# Reading a Binder's Edge: Mutants Against a Poxvirus Decapping Enzyme

The target is an mRNA decapping enzyme from the Chordopoxvirinae, possibly just one domain of it. Enzymes of this kind remove the protective cap from the 5' end of messenger RNA. The binder is a 73-residue miniprotein.

Target sequence: MEECSITFETEREKVILTPTPKPTSISGVRVFAICVTTDNVPIVAQRRTSFVFQHIVSTSSKKNTTKVSKHLLQYMYENEVRELACRSSVRKIEWDNNFCELIMIGGKANKSESVNSCLRREIREESDSTVSVKSISDKFFHVSIYDKLIQKCFECYCTLCYINQSLEDITSTRIFNIEVRSLCPLYSYKNNDKFEYLNFIYKSLS

Starting binder: MIERMRREGDHIFIFYTDEDGDEILLIVNVDRMNAREIRELIRWIEENYEDIEDDEDVRDALRYLRRVLRRRQ

A model of the two together, with the target as the first chain:
């Protein structure tokens, strides 16, 4: 098992991918997918809130002090940077507005929920029922992520979900989900810090 | 050197440049601080902010910090 592990490391994250059999006992476990359209386009999601901003808000309500360096601003959305600037009466902040918090689609399995049922439910919920799953790959990775900026570990299983929608269907649909801003083609984000491991997952499992 | 600050309730937002030239936004939750930490913060503000008397946001923040300090020793 460990002999097959692949590691990706950036300034923000260390990601370890390990091929694994389809998990059969997953109560409380996180399961995620890259969706694949009828025209074979890998789809990921853009999160509405950056994890860094969420962490800043959470820690600033719980801890004496929270420091936000200019480096962290690279990992936040423009509206989040403006919110912090407004609260500090700062007018001038240099910010790169190309940031996107990419995520796979998924979540935590309910009690007694199968992997397939969890993925179908999460994809339906996060797409506002605009996406339906045609089939689910039997090839999985176990994913271990350490986020160096917020010092948190995440573990999940991931696979591919082949969906009934084309790329055009995906890009022409608005989503109003509370956590997902949009579903987007992976290859539009080749410069994103998460691209390398997401693309590896897609290529390896397809 | 502190460039801006603003209080919102029991939080103080302080924008400053550190000794390495890095721009930092410090978010202070006064509700979570003890008296020593508040005294140290007040001293730091006074040592690193010019023209305190002319800035209402700084005066408001210091007034608040001193009020809280009296309650906590």
């Amino acid at each position: 098992m460990e002999e097959c592990s692949i590691t990706f490391e950036t300034e923000r994250e260390k990601v370890i991918l390990t091929p694994t059999p389809k998990p059969t006992s997953i109560s409380g476990v996180r399961v995620f997918a890259i969706c694949v359209t009828t025209d074979n386009v890998p789809i990921v999601a853009q999160r509405r809130t950056s994890f860094v901003f969420q962490h800043i808000v959470s820690t600033s309500s719980k801890k004496n002090t929270t420091k936000v360096s200019k480096h962290l601003l690279q990992y936040m959305y423009e509206n989040e940077v403006r919110e912090l600037a407004c609260r500090s009466s700062v007018r001038k902040i240099e910010w790169d507005n190309n940031f996107c918090e990419l995520i796979m689609i998924g979540g935590k399995a309910n009690k007694s929920e199968s992997v397939n049922s969890c993925l179908r439910r999460e994809i339906r919920e996060e797409s506002d029922s605009t996406v339906s799953v045609k089939s689910i790959s039997d090839k999985f990775f176990h994913v271990s992520i350490y986020d160096k900026l917020i010092q948190k570990c995440f573990e999940c299983y991931c696979t591919l979900c082949y969906i009934n929608q084309s790329l055009e269907d995906i890009t022409s649909t608005r989503i109003f989900n509370i956590e997902v801003r949009s579903l987007c083609p992976l290859y539009s984000y080749k410069n994103n810090d998460k691209f390398e491991y997401l693309n590896f997952i897609y290529k390896s499992l397809s | 050197m502190i460039e801006r600050m603003r209080r919102e309730g029991d939080h103080i937002f302080i924008f400053y440049t550190d000794e390495d030239g890095d721009e930092i936004l410090l978010i202070v939750n006064v509700d979570r601080m003890n008296a020593r930490e508040i005294r140290e913060l007040i001293r730091w503000i006074e040592e690193n902010y010019e023209d305190i008397e002319d800035d209402e946001d700084v005066r408001d923040a210091l007034r608040y910090l001193r009020r809280v300090l009296r309650r906590r020793q």

The site on the target runs from the end of a helix (S60, S61, K62) through a turn (K63, N64) into an exposed strand (T65 to S69), with K70 just beyond. Beside it lies a second patch, from L84 through R87 and S88 to the loop S89 to K92. Lysines and arginines are plentiful, and small polar residues fill much of the space between them.

The binder lays its third strand, E23 to N29, along the target's exposed strand, pairing backbone to backbone. Its first two strands cover the patch around R87, while R32, M33 and E37 reach the turn at N64.

Everything below, structures and outcomes alike, comes from a structure prediction model; nothing was measured, and real binding may differ. Each mutant is compared with the baseline, the best design up to that point.

## 1. N29R

N29 sits at the end of the binder's third strand. In the baseline its side chain hydrogen-bonded to the backbone of S60 and S61, while its own backbone paired with N64. The change put a long, positively charged arginine there.

N29R: predicted binding deteriorated severely versus the baseline, which stayed in place. The model no longer gave a trustworthy placement for the binder, so no new contacts can be read. One plausible reason is charge: K62 and K63 are close by, and another positive group may be unwelcome.

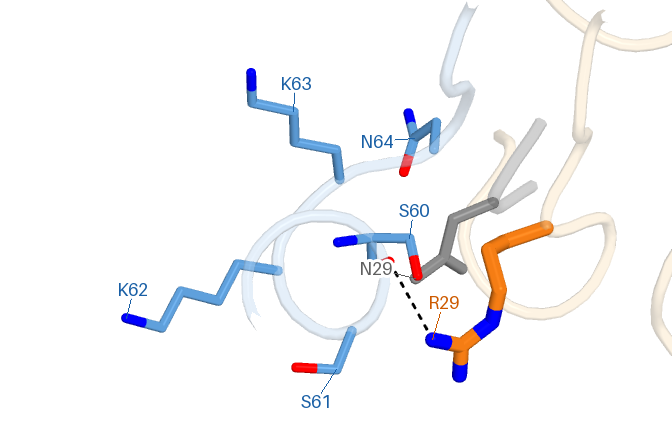
N29R, with the old side chain in gray, the new one in orange and target residues S60, S61, K62, K63 and N64 in blue. In every panel, a dashed line is a polar contact in that particular model; the description keeps to bonds found in a majority of the models.

## 2. F13L and L25F

This mutant exchanged the character of two neighboring strands. F13, on strand 2, packed against R87 and S88 of the target. L25, on strand 3, packed on L84 and paired through its backbone with V68. The changes made F13 a leucine and L25 a phenylalanine.

In the presence of F13L and L25F, binding to the target was predicted to be greatly diminished, and the baseline was kept. Neither new residue had a reliable position. Leucine lacks the flat aromatic ring that F13 offered R87, which may have mattered, but the pair can't be separated here.

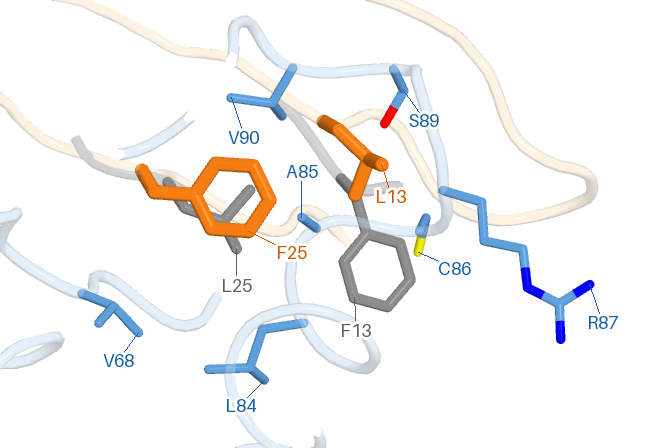
F13L and L25F, shown with target residues V68, L84, A85, C86, R87, S89 and V90.

## 3. R6D and E23Y

R6, on strand 1, hydrogen-bonded through its side chain to the backbone of C86 and packed on R87. E23, at the start of strand 3, paired backbone to backbone with the target's K70. R6D replaced a positive charge with a negative one; E23Y replaced a negative charge with an aromatic ring.

Binding to the target under R6D and E23Y was predicted to be severely impaired, so the baseline carried on unchanged. The predicted complex was too uncertain to show what replaced the old contacts. Aspartate is much shorter than arginine and may not have reached C86, though E23Y could equally have contributed.

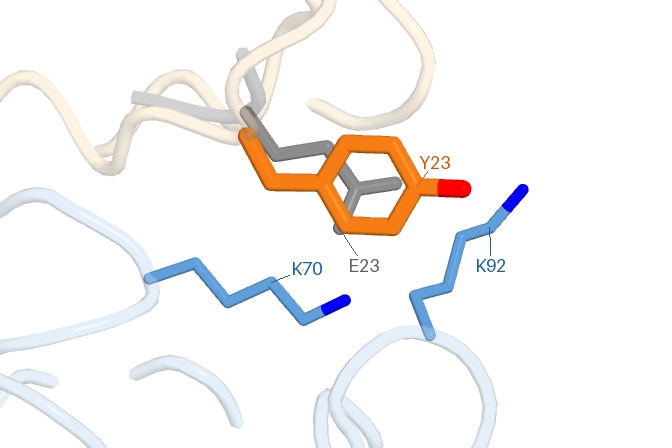
E23Y from this double mutant, shown with target residues K70 and K92.

## 4. L26N and R32H

L26, in the middle of strand 3, packed on T65 and K67. R32, in the loop that follows, lay across K62, K63 and N64. The mutant gave position 26 a polar asparagine and position 32 a shorter histidine.

L26N and R32H: predicted binding was far weaker than the baseline's, and the baseline remained. No dependable contacts survived at either position. Asparagine is a poor substitute for leucine where the contact is greasy packing, which may explain part of the loss, but the histidine was changed at the same time.

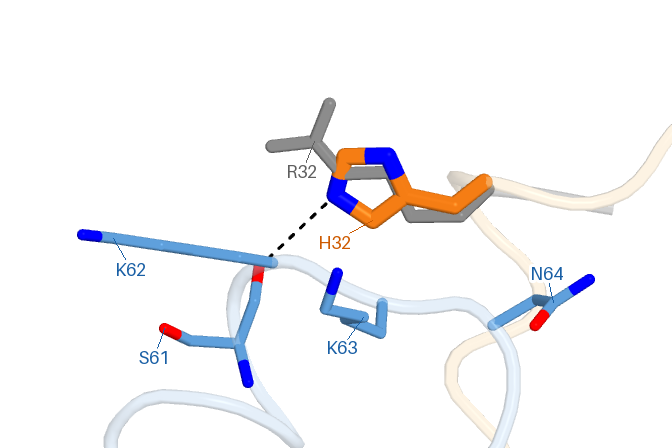
R32H from this double mutant, shown with target residues S61, K62, K63 and N64.

## 5. L26I and E37M

Position 26 was changed again, this time to isoleucine, a hydrophobic residue of the same size. Alongside it, E37 on the binder's first helix, which hydrogen-bonded to N64, became methionine.

In the presence of L26I and E37M, binding to the target was predicted to be about the same, and the baseline was not replaced. I26 made only light contact with T66 and K67, and M37 only grazed N64. Packing by I24 on S69 and by M33 on N64 also disappeared. The contacts look thinner than the outcome suggests, and they don't explain why the prediction held steady.

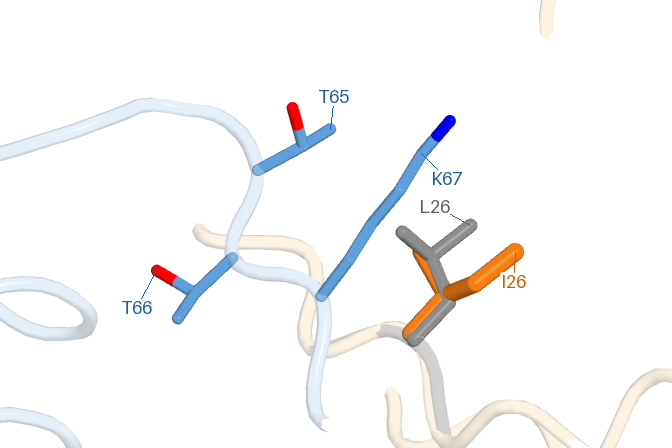
L26I from this double mutant, shown with target residues T65, T66 and K67.

## 6. L26Y and R32G

Here L26, still packing on T65 and K67 in the baseline, became a bulky tyrosine. R32, resting on K62, K63 and N64, became glycine, which has no side chain at all.

Binding to the target under L26Y and R32G was predicted to be badly impaired, leaving the baseline as it was. The model offered no believable arrangement of either residue against the target. Glycine cannot replace the broad contact R32 made with the turn, a likely factor, although the tyrosine may have been just as disruptive.

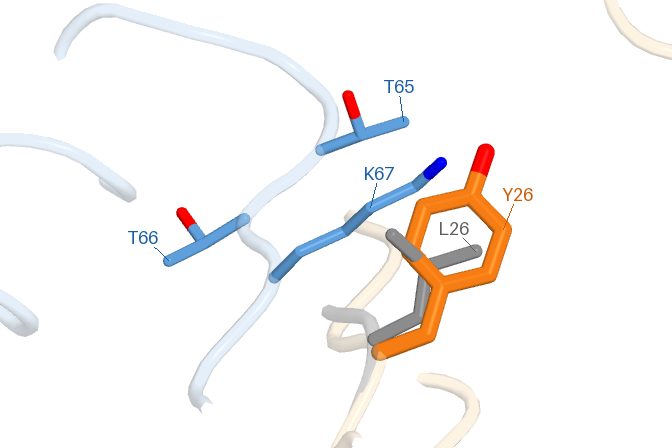
L26Y from this double mutant, shown with target residues T65, T66 and K67.

## 7. E23V

E23 was changed on its own this time. Its backbone paired with K70, and its negatively charged side chain sat in a neighborhood rich in positive charge. Valine is hydrophobic and suits a strand, but carries no charge.

E23V: predicted binding deteriorated versus the baseline, and the baseline stayed. V23 touched V68, S69 and K70 only lightly, and the backbone bond to K70 was gone. L25 gained packing on V68, evidently without making up the difference. Losing a negative charge near K70 is a reasonable explanation.

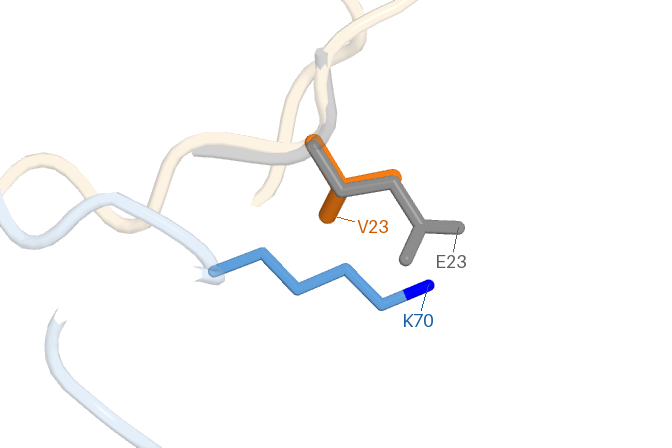
E23V, shown with target residue K70.

## 8. H11F

H11, on strand 2, used its side chain to hydrogen-bond to the backbone of S60, near the end of the target's helix. The change replaced it with phenylalanine, giving up that bond for a larger hydrophobic ring.

In the presence of H11F, binding to the target was predicted to be enhanced, and this mutant became the new baseline. F11 packed directly on S60. The likely gain is nonpolar contact, which here seems to have been worth more than the hydrogen bond it replaced.

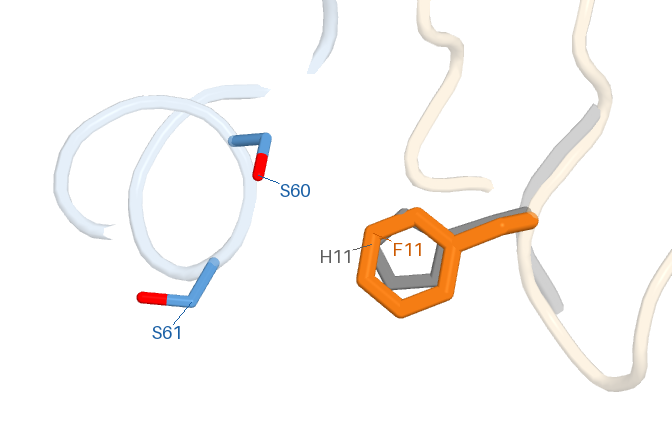
H11F, shown with target residues S60 and S61.

## 9. Y16Q and I27L

Y16, at the end of strand 2, only brushed K67. I27, on strand 3, was more deeply involved: it packed on S60 and paired through its backbone with T66. The mutant made Y16 a glutamine and I27 a leucine.

Binding to the target under Y16Q and I27L was predicted to be severely impaired, and the H11F design remained the baseline. Neither residue could be placed with any certainty. Leucine is as hydrophobic as isoleucine but shaped differently, so fit at position 27 may be at issue; the loss of Y16's ring is another candidate.

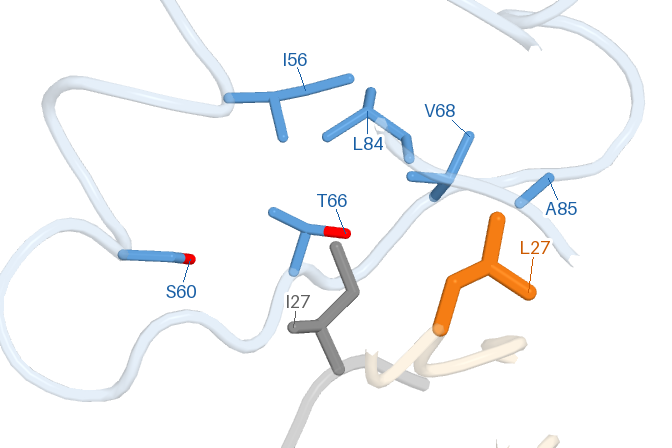
I27L from this double mutant, shown with target residues I56, S60, T66, V68, L84 and A85.

## 10. R6S and I27A

R6 again held the backbone of C86 with its side chain, and I27 again packed on S60 while pairing with T66. This mutant trimmed both, to serine and alanine.

R6S and I27A: predicted binding fell far below the baseline, which was retained. The interface was too poorly defined to list new contacts. Both replacements are much smaller than the originals, so lost reach and lost packing are likely causes, in unknown proportion.

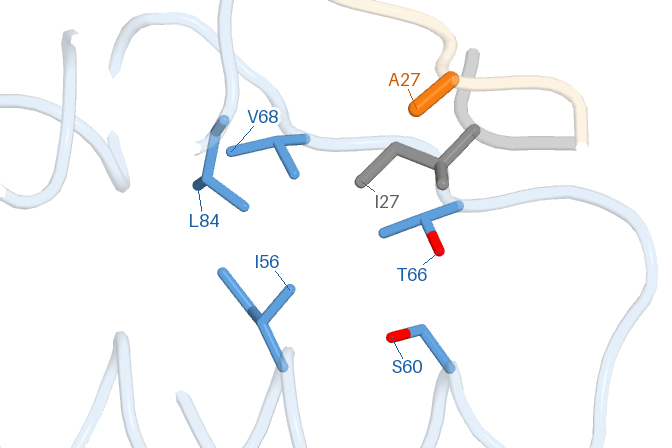
I27A from this double mutant, shown with target residues I56, S60, T66, V68 and L84.

## 11. F13T and L26S

F13 packed on R87 and S88; L26 packed on T65 and K67. Both became small and polar, threonine at 13 and serine at 26.

In the presence of F13T and L26S, binding to the target was predicted to be drastically diminished, and the baseline did not move. The model lost its grip on how the two chains meet. Two hydrophobic contacts were removed at once, which probably accounts for the damage without showing which mattered more.

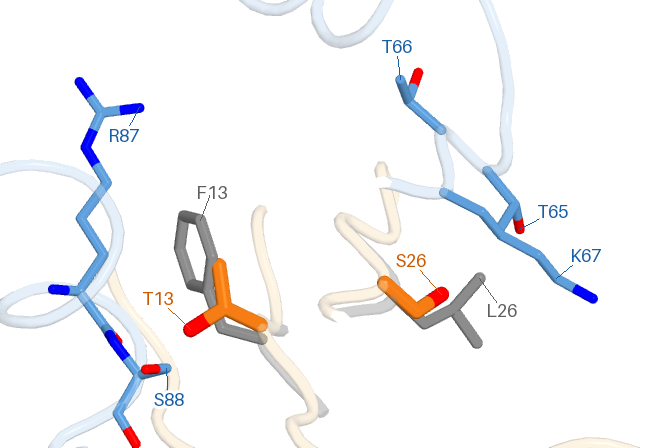
F13T and L26S, shown with target residues T65, T66, K67, R87 and S88.

## 12. Y16F and R32G

Y16 still touched K67 only lightly. R32 now hydrogen-bonded through its side chain to the backbone of S61, besides packing on K62, K63 and N64. The changes removed Y16's hydroxyl and, once more, the whole side chain of R32.

Binding to the target under Y16F and R32G was predicted to be severely impaired, so the baseline was kept. F16 made no lasting contact, and G32 barely met N64. V28 picked up packing on T65 while L26 lost its own. The loss of R32's long side chain is the most visible change and the likeliest cause, though Y16F was not tested alone.

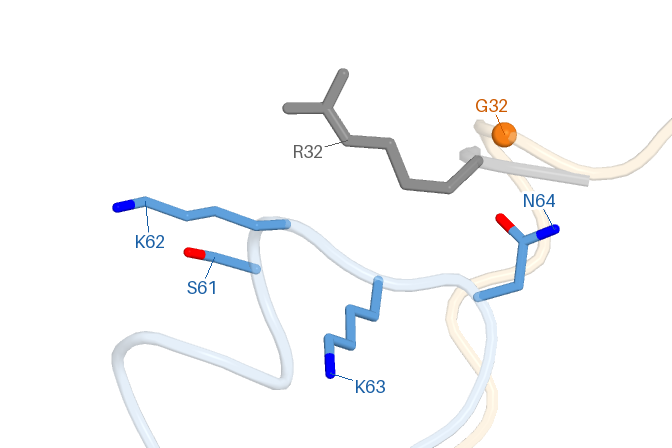
R32G from this double mutant, shown with target residues S61, K62, K63 and N64.

## 13. N29L and R32T

Both residues here served the turn. N29 bonded to the backbone of S60 and S61 and paired with N64; R32 bonded to the backbone of S61 and lay over K62, K63 and N64. They became leucine and threonine.

N29L and R32T: predicted binding was much worse than the baseline's, and the baseline stood. No contact at either position could be trusted. Leucine's side chain cannot hydrogen-bond as asparagine's did, a probable part of the loss, with the shortened R32 as the other suspect.

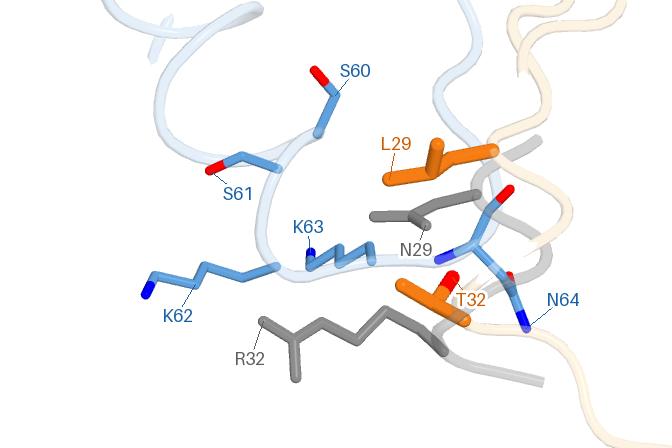
N29L and R32T, shown with target residues S60, S61, K62, K63 and N64.

## 14. R4Q and E37N

R4, on strand 1, barely met S88 and S89. E37, on the helix, hydrogen-bonded to N64. The mutant turned R4 into glutamine, which is polar but uncharged, and E37 into the shorter, neutral asparagine.

In the presence of R4Q and E37N, binding to the target was predicted to be improved, and this design became the new baseline. Q4's side chain hydrogen-bonded to the backbone of S89, N37 kept the bond to N64, R6 gained one to S89, and L25 packed on S88. Swapping a charge for a neutral polar group beside R87 and R91 may have helped, but the two changes were not separated.

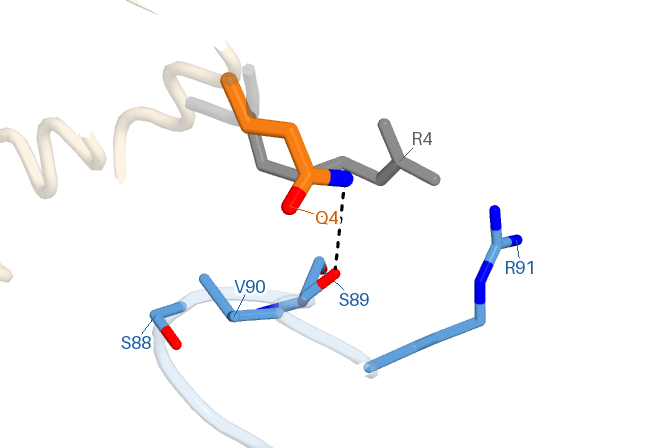
R4Q from this double mutant, shown with target residues S88, S89, V90 and R91.

## 15. E8F and F13Y

E8, on strand 1, formed a salt bridge with R87, and F13 packed on R87 and S88. E8F gave up the charge for an aromatic ring; F13Y kept the ring and added a hydroxyl.

Binding to the target under E8F and F13Y was predicted to be preserved, at about the baseline's level, and the baseline was not replaced. F8 packed on R87, while Y13 kept the old packing and added a hydrogen bond to R87. Aromatic contact and the new bond may have offset the lost salt bridge.

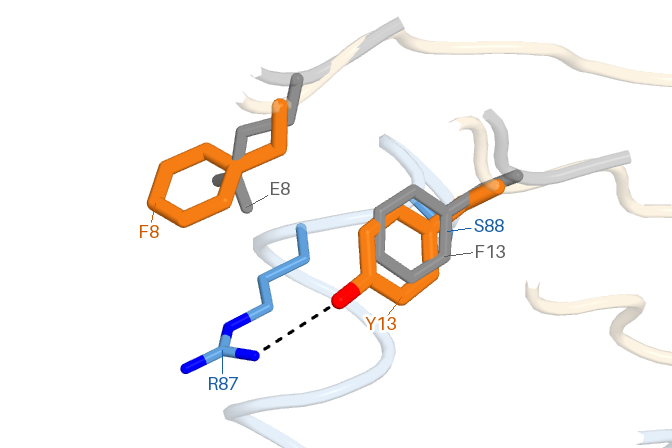
E8F and F13Y, shown with target residues R87 and S88.

## The best design

The overall best was the mutant carrying H11F, R4Q and E37N, with predicted binding far better than the starting design's. Its modelled interface was well defined, and included salt bridges from E3 to K92 and from E8 to R87.

Final binder: MIEQMRREGDFIFIFYTDEDGDEILLIVNVDRMNARNIRELIRWIEENYEDIEDDEDVRDALRYLRRVLRRRQ

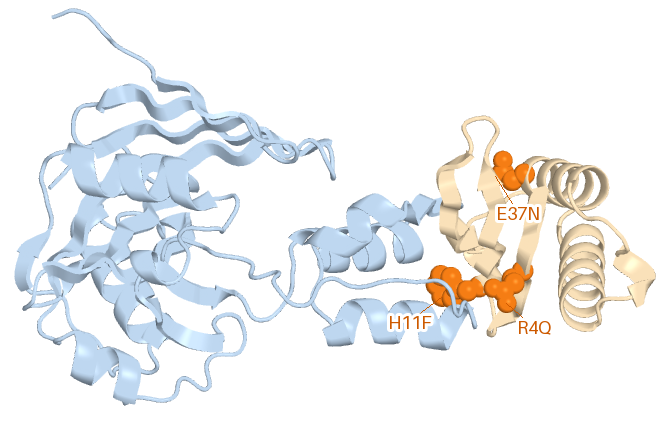
The whole final complex, with the target in pale blue, the binder in pale orange and the changed side chains F11, Q4 and N37 as orange spheres.

## What this target wants from a binder

The predictions favor a binder whose third strand pairs with the target's exposed strand. Position 26 there wants a hydrophobic side chain of moderate size: isoleucine was tolerated, while asparagine, serine and tyrosine all appeared in failing pairs. I27 is best left alone, since leucine and alanine both came with large losses, though never by themselves. E23 should stay acidic near K70; valine alone was worse.

At the turn, N29 suits the backbone of S60 and S61, and arginine alone was enough to spoil the prediction. R32 looks important for its long reach, as histidine, glycine and threonine all coincided with large losses, each beside another change. Position 37 favors a side chain that can bond to N64, but methionine's neutral result suggests this is not essential.

Around R87, an aromatic residue at 13 is the safer choice, and R6 appears worth keeping for its hold on C86. Position 8 may accept either an acid or an aromatic ring. Phenylalanine at 11 is the clearest single gain, and a neutral polar residue at 4 looks promising, with its share of the credit unsettled. What to avoid, on these predictions, is extra positive charge near the lysines of the turn, and small or polar replacements where the binder relies on hydrophobic packing.